# Nanobody substitutions against a helix-turn-helix protein

The starting design was a 124-residue nanobody (VHH) set against a helix-turn-helix domain-containing protein from Sphingomonadales. Every structure and outcome here was computed, and none was confirmed by experiment. Numbering is sequential along each chain, not by an antibody scheme.

Target: MPPRSGHPLHEANLPEPISMRINDACRFTGISRSTLYLLIASGDIEIIKLGASTLVVTESLRRFVNEKRRRAS

Starting nanobody: QVQLQESGGGLVQAGGSLRLSCTVSGRTISSLDVGWFRQAAGKGREFVAAMLDWAGGAYHTDSVKGRFTISKDSAKNTMYLQMNSLKPEDTAVYYCAHYDSDTVFSGFRNVSNWGQGTQVTVSS

Structure prediction before any mutation:
Amino acid sequence: MPPRSGHPLHEANLPEPISMRINDACRFTGISRSTLYLLIASGDIEIIKLGASTLVVTESLRRFVNEKRRRAS
Amino acid sequence: QVQLQESGGGLVQAGGSLRLSCTVSGRTISSLDVGWFRQAAGKGREFVAAMLDWAGGAYHTDSVKGRFTISKDSAKNTMYLQMNSLKPEDTAVYYCAHYDSDTVFSGFRNVSNWGQGTQVTVSS
Repeated sequence: MPPRSGHPLHEANLPEPISMRINDACRFTGISRSTLYLLIASGDIEIIKLGASTLVVTESLRRFVNEKRRRAS
Repeated sequence: QVQLQESGGGLVQAGGSLRLSCTVSGRTISSLDVGWFRQAAGKGREFVAAMLDWAGGAYHTDSVKGRFTISKDSAKNTMYLQMNSLKPEDTAVYYCAHYDSDTVFSGFRNVSNWGQGTQVTVSS
């Protein structure tokens, strides 16, 4: 159970990105590019296709990592 | 209006091969993101493979990597799933699907159309 953070306002108020580019998602999670696309195809990770851009939904990354943490042995 | 029709299922012994076909009508398959899903008796539908050209090609779930290969043939407007080294756990109804190309991509939630399904049964 992670506690709700009580960070100082000027640093703690910087919002987490709502979405990020594929390369940033790979760097953010440590997941390889090919594995990320597999997870997108399977539905474990959500993206938004915006013209030629592909943006990974940050909440889906958090949900995926949290599910893996719960199952890790 | 996109319609999908699977064929190629059947009964095969373990270690055997099958090729599933999914013929697309209403749209050109080269403009679609397409995939294969399967559902074993008493279980939920699960992802098998997808062809996402915008993402560099084909993706396969871990349990089928090296054994199954997804492909498209634009001249025939058909997607294939070549299944080699089949195992009893591959027994399922196989569905072809196309993903909505302009919305959130999240597997089942973004599938616009499903085919009718084709049964694959792998005996020991």

The nanobody sat across a target helix and the neighboring strands. Its framework F47 and CDR2 residues L52, A55 and Y59 covered the helix at S34, Y37, L38, A41 and S42, while W54 reached from target Y37 to I47, K49 and T54. D33 in CDR1 formed a salt bridge with target K49. In CDR3, Y99 hydrogen-bonded to the backbone of target A41, F105 lay against I40 and I47, and V104, S106 and R109 met E46.

## W54F, S106V and S112D

The first mutant combined W54F, S106V and S112D and left predicted affinity about level. In CDR2, phenylalanine covered target Y37, I47, K49 and T54 as tryptophan had, suggesting that a smaller ring sufficed. Binder position 106 still met target E46, and 112 made no stable contact. The starting design remained the running best.

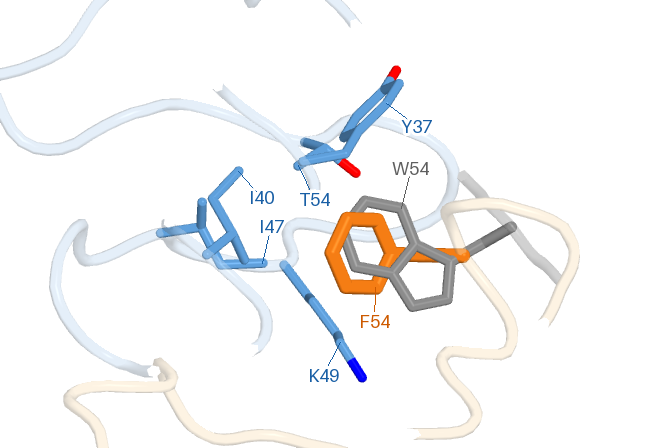
W54F beside target Y37, I40, I47, K49 and T54, with the old side chain gray, the new one orange and target residues blue. Throughout, dashed lines are the polar contacts of just the one model drawn; the text goes by what most predictions agree on, which may be fewer bonds.

## Y99F and G107A

With Y99F and G107A in CDR3, predicted affinity decreased, and the pair was dropped. The complex could not be placed reliably. Phenylalanine lacks the hydroxyl with which Y99 probably bonded to the backbone of target A41, and alanine added bulk where G107 had grazed target I40, A41 and G43. Either could have been responsible.

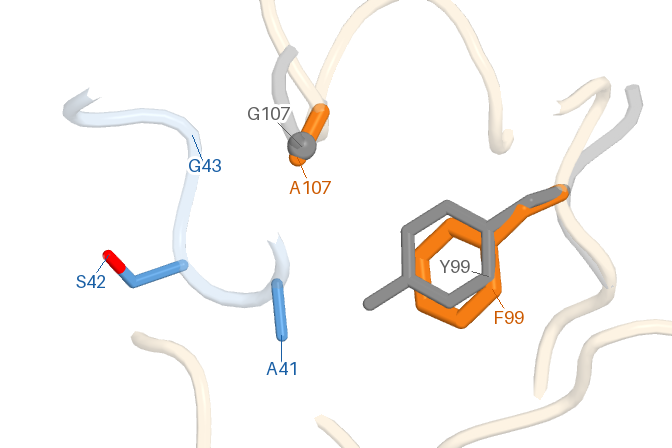
G107A and Y99F overlaid on the earlier pose, with target A41, S42 and G43.

## F105Y and G107Y

The mutant carrying F105Y and G107Y came out ahead in the prediction and became the running best. Binder F105 had rested on target I40 and I47 and shared a backbone hydrogen bond with I47, yet Y105 held no lasting contact and Y107 only brushed I47. Binder R109 no longer sat near the like charge of target R63. That relief may have helped, but it had also occurred without benefit in the first mutant, so the gain was largely unexplained.

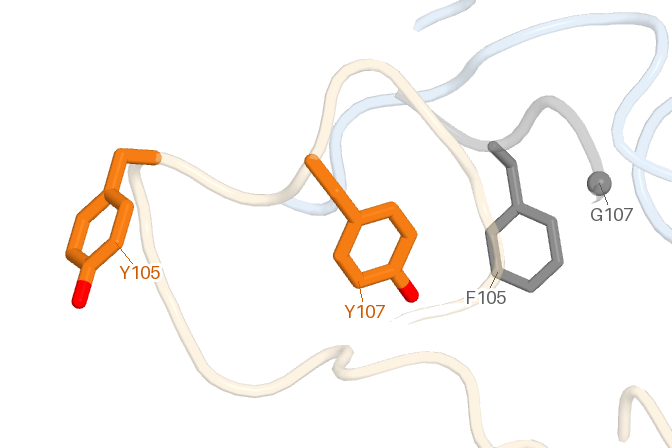
F105Y and G107Y, with the old binder overlaid on the new pose and no target residue within range.

## W54N, A55V and Y107L

Introducing W54N, A55V and Y107L decreased predicted affinity sharply, and none was kept. No dependable pose emerged. Binder W54 had covered target Y37, I40, I47, K49 and T54, a largely nonpolar surface that a small, polar asparagine would probably fill poorly. Valine might also have crowded target Y37, and Y107 had only skimmed target I47.

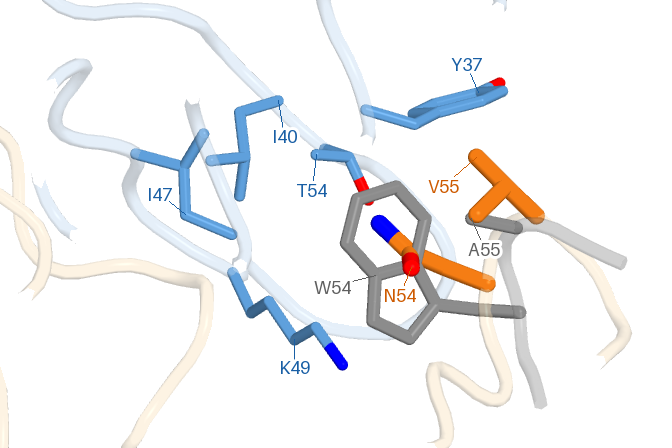
W54N and A55V overlaid on the earlier pose, with target Y37, I40, I47, K49 and T54.

## D100G

D100G alone increased predicted affinity and joined the running best. Neither residue at this CDR3 position held a contact with the target, but neighboring Y99 now packed against target A41. Removing a charge or freeing the backbone may have let the loop settle more closely.

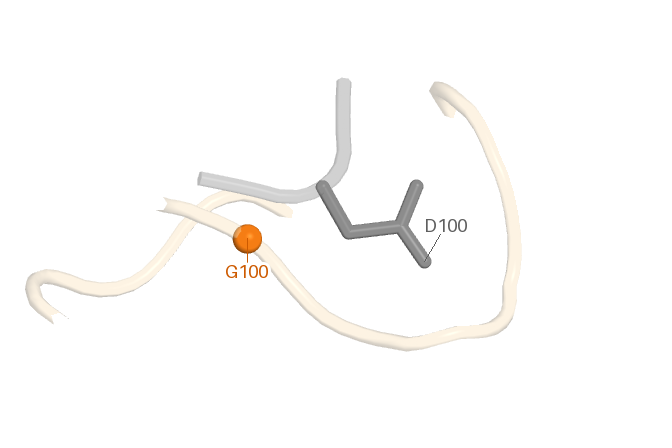
D100G, with no target residue near enough to draw.

## D53E and W54F

Pairing D53E with W54F in CDR2 made no clear difference to predicted affinity, so the running best stood. Binder position 53 stayed off the target. F54 retained target Y37, I47 and T54 but gave up I40 and K49, suggesting that the smaller ring preserved the important part of the contact.

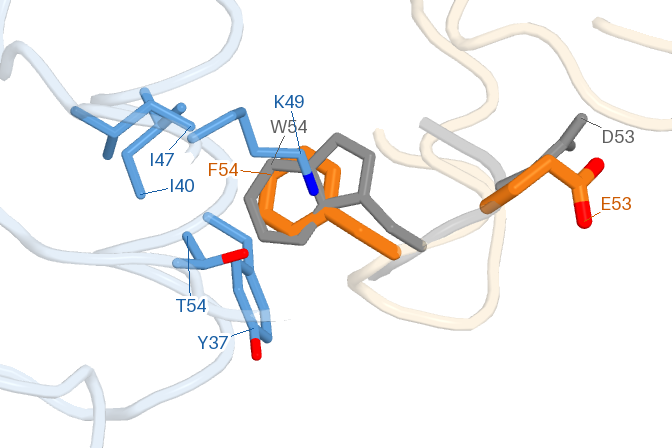
W54F and D53E with target Y37, I40, I47, K49 and T54.

## Y59R

The single substitution Y59R came out far behind in the prediction and was discarded. The mutant had no trustworthy pose. In CDR2, Y59 had lain against target Y37 and L38, and this aromatic and aliphatic patch probably suited a flat ring much better than a flexible, charged side chain.

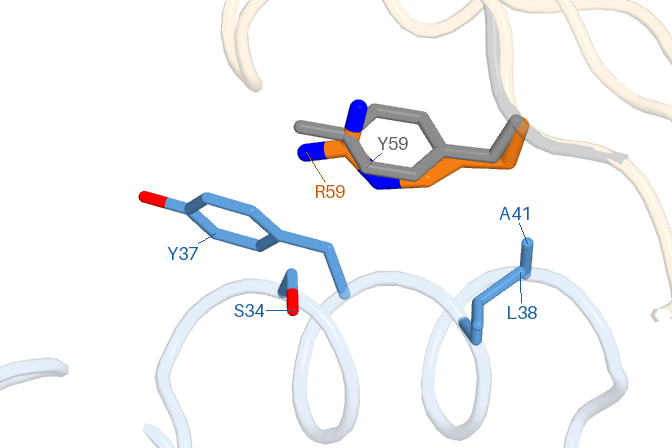
Y59R overlaid on the earlier pose, with target S34, Y37, L38 and A41.

## W54F, D102S and T103S

When W54F was combined with D102S and T103S, predicted affinity increased, and all three entered the running best. The pose shifted, with F54 on target Y37, I47, K49 and T54 but off I40. Binder Y99 gained a backbone hydrogen bond to target K49, while R109 packed on G43 and bonded to the backbone of D44. Positions 102 and 103 in CDR3 had no steady contact before or after. Since earlier mutants containing W54F had been neutral, the serines may have helped by reshaping the loop, although they were not tested separately.

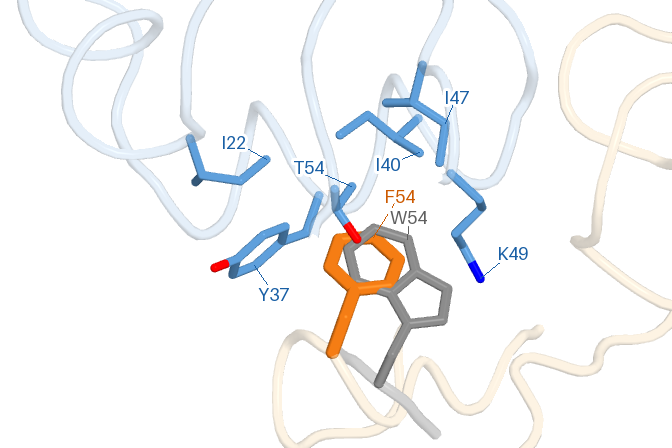
W54F with target I22, Y37, I40, I47, K49 and T54.

## S31T and A55P

S31T and A55P together brought a large decrease in predicted affinity and were not retained. Position 31 in CDR1 stayed clear of the target, while P55 touched target I40 as well as Y37. In a shifted pose, binder F54 reached target I22 and Y59 reached A41, but F54 lost K49, and Y99 lost both its packing on A41 and its bond to K49. Proline's rigid backbone may have forced this costly exchange.

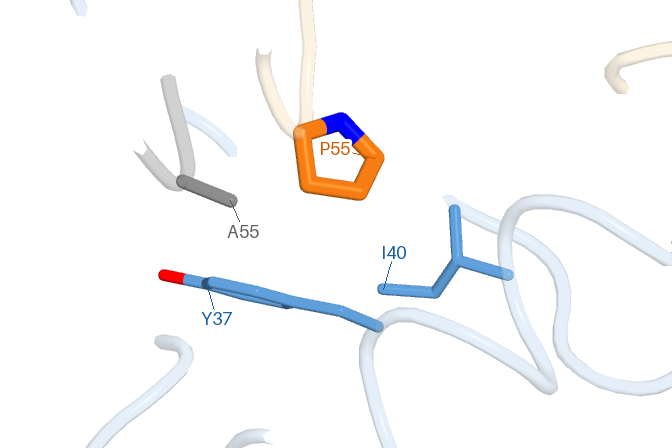
A55P with target Y37 and I40.

## D33P, Y59K and R109Y

A mutant with D33P, Y59K and R109Y fell far behind in the prediction and was set aside. Its placement was uncertain. The substitutions removed the acid that paired with target K49, the ring on target Y37 and L38, and the arginine along target G43, D44 and E46. Lysine at 59 echoed Y59R, but its share of the loss was unknown.

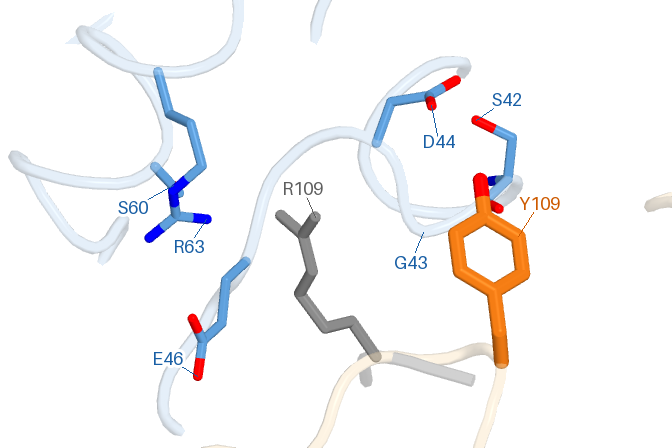
R109Y overlaid on the earlier pose, with target S42, G43, D44, E46, S60 and R63.

## A55V, Y99G and N110Y

For A55V, Y99G and N110Y, predicted affinity decreased steeply, leaving the running best unchanged. No credible pose was found. In the running best, N110 in CDR3 hydrogen-bonded to the backbone of target I40, I45 and I47, an arrangement suited to a compact amide and probably not to tyrosine. Glycine also removed the ring of Y99 from target A41, and valine enlarged the residue facing target Y37.

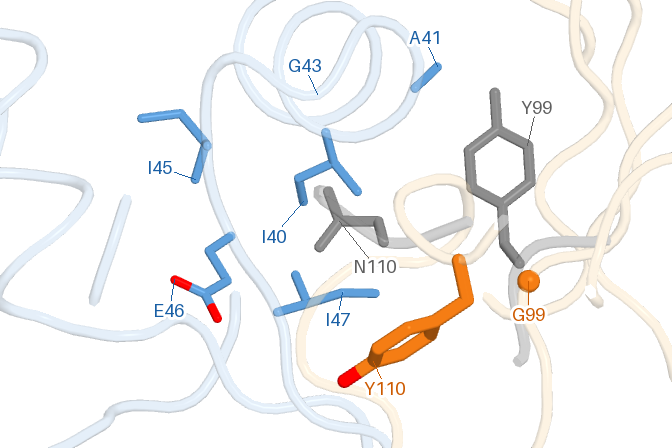
N110Y and Y99G overlaid on the earlier pose, with target I40, A41, G43, I45, E46 and I47.

## L52F and R109K

The L52F and R109K mutant came out far behind in the prediction and was not adopted. Binder L52 had only grazed target Y37 and A41, whereas F52 pressed on I40 and A41. K109 kept none of arginine's contacts with target G43, D44 and E46, and binder N110 lost its packing on E46 and I47. The larger CDR2 side chain may have displaced CDR3, though lysine could also have contributed.

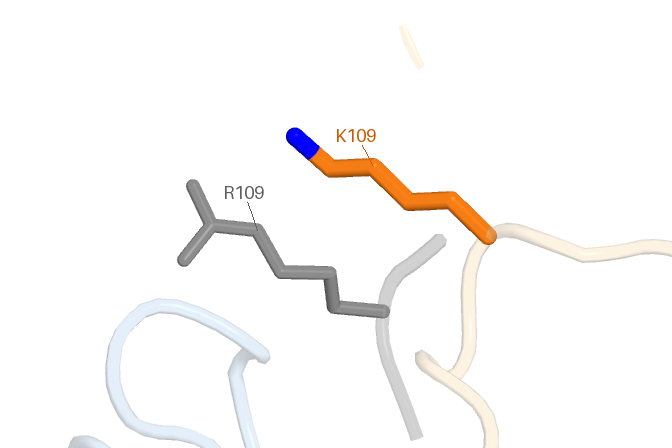
R109K, with the old binder overlaid on the new pose and no target residue within range.

## D33N and R109I

Predicted affinity with D33N and R109I decreased markedly, and both were dropped. The pose could not be established. Neutral asparagine could not sustain the salt bridge to target K49, and isoleucine offered no side-chain hydrogen bond to the polar surface around target D44 and E46. Their effects could not be separated.

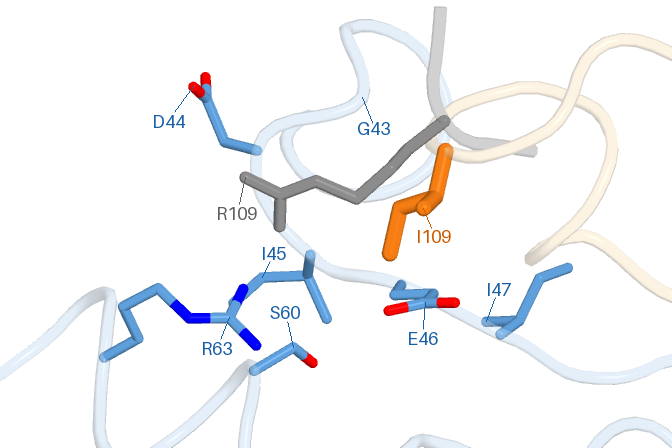
R109I overlaid on the earlier pose, with target G43, D44, I45, E46, I47, S60 and R63.

## F54I, R109I and N110R

Combining F54I, R109I and N110R put the mutant far behind in the prediction, so the running best stayed. The pose moved. I54 kept target Y37 and I47 but not K49 or T54, I109 touched only I47, and R110 lost the backbone bonds that asparagine had made. Binder Y99 also lost its bond to target K49. New packing of binder F108 on target E46 apparently did not compensate.

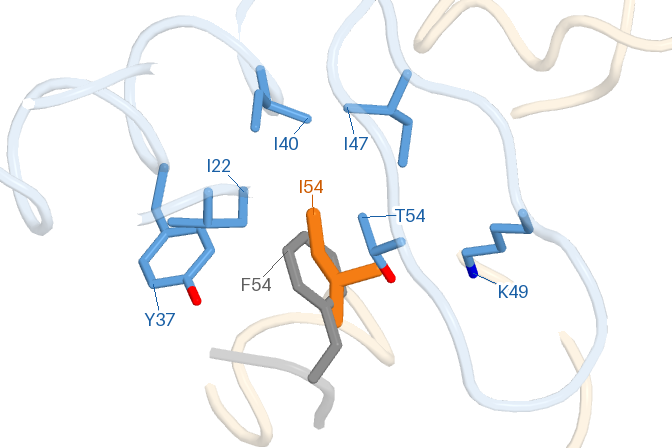
F54I with target I22, Y37, I40, I47, K49 and T54.

## D53E

On its own, D53E decreased predicted affinity and was not kept. Neither acid contacted the target steadily, yet binder Y99 lost its bond to target K49, and R109 lost G43 and D44. The effect was presumably indirect and dependent on background, since D53E had earlier been tolerated alongside W54F.

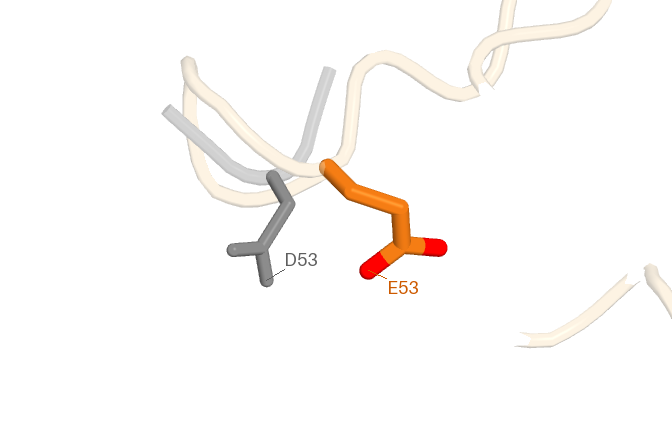
D53E, with no target residue near enough to draw.

## Y107G and R109S

With Y107G and R109S, the mutant came out ahead in the prediction and became the running best. Position 107 returned to its original glycine and remained off the target. S109 kept the packing on target G43 and hydrogen-bonded to E46, giving up the bond to D44 but also arginine's positive charge near target R63. A small, neutral donor may suit this site of mixed charge, although glycine could share the credit.

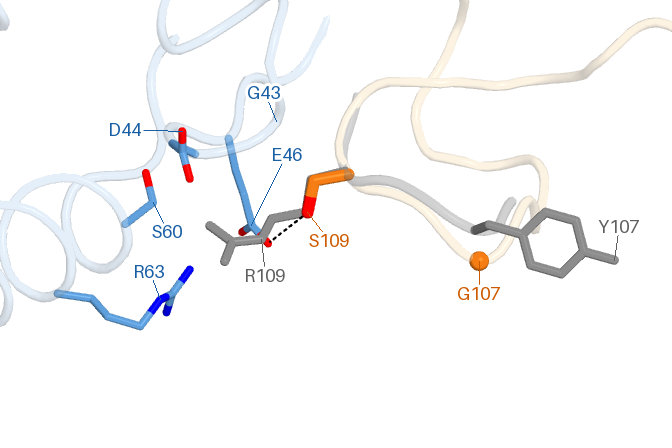
R109S and Y107G with target G43, D44, E46, S60 and R63.

## F54R, S102Y and N110D

F54R, S102Y and N110D produced a large decrease in predicted affinity and were discarded. In a shifted pose, R54 lost the ring's packing and put a positive charge near target K49. D110 held no stable contact, plausibly because aspartate cannot donate hydrogen bonds to backbone carbonyls as asparagine can. Y102 only brushed target K49, and binder L52 gained target A41 while S109 lost G43.

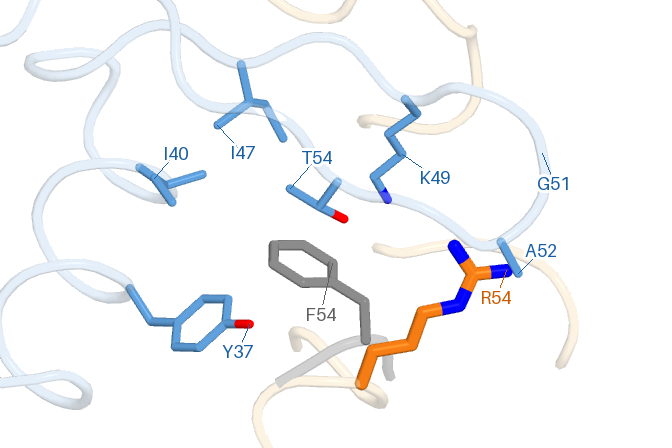
F54R with target Y37, I40, I47, K49, G51, A52 and T54.

## F108G

F108G left predicted affinity essentially unchanged and was not carried forward. This CDR3 ring had only skimmed target S42 and G43, and glycine only skimmed E46. Binder F54 gained target I40, and S101 gained I48 and a bond to the K49 backbone, while S109 lost G43. The ring appeared dispensable.

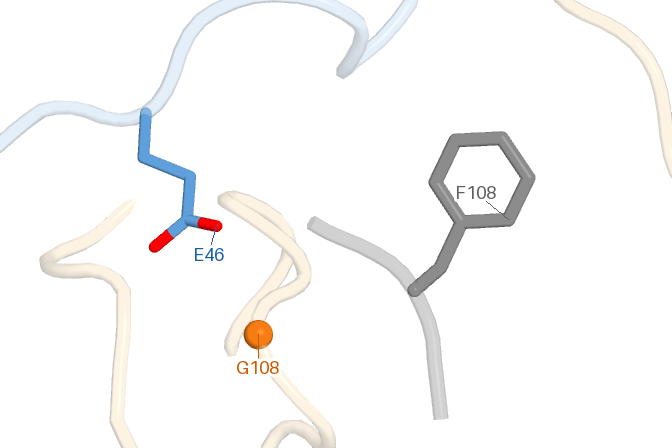
F108G with target E46, the old binder overlaid on the new pose.

## The final design and what the target favors

The best design overall differed from the start by W54F, D100G, D102S, T103S, F105Y and R109S. It came out far ahead of the start in the prediction, with moderate confidence in its modelled interface.

Final nanobody: QVQLQESGGGLVQAGGSLRLSCTVSGRTISSLDVGWFRQAAGKGREFVAAMLDFAGGAYHTDSVKGRFTISKDSAKNTMYLQMNSLKPEDTAVYYCAHYGSSSVYSGFSNVSNWGQGTQVTVSS

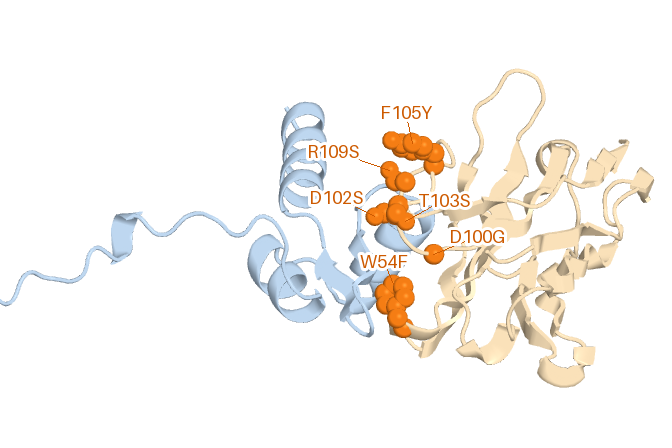
The whole final complex, with the target pale blue, the binder pale orange and side chains that differ from the start as orange spheres.

The predictions favored aromatic cover of the target's helix and adjoining strands: binder Y59 on Y37 and L38, phenylalanine or tryptophan at 54 over Y37, I47, K49 and T54, and Y99 on A41. Binder F47, never varied, covered target L38, A41 and S42. Around these, the favored design used an acid at 33 against target K49, a small alanine at 55 against Y37, asparagine at 110 for the backbone of I40, I45 and I47, and serine at 109 by G43 and E46. Small, neutral residues at CDR3 positions 100, 102 and 103 accompanied gains without steady contacts of their own.

The predictions argued most directly against arginine at binder position 59 and, in one background, glutamate at 53. On evidence from combined substitutions only, they also disfavored non-aromatic residues at 54, larger residues at 52 or 55, and replacement of D33, Y99 or N110.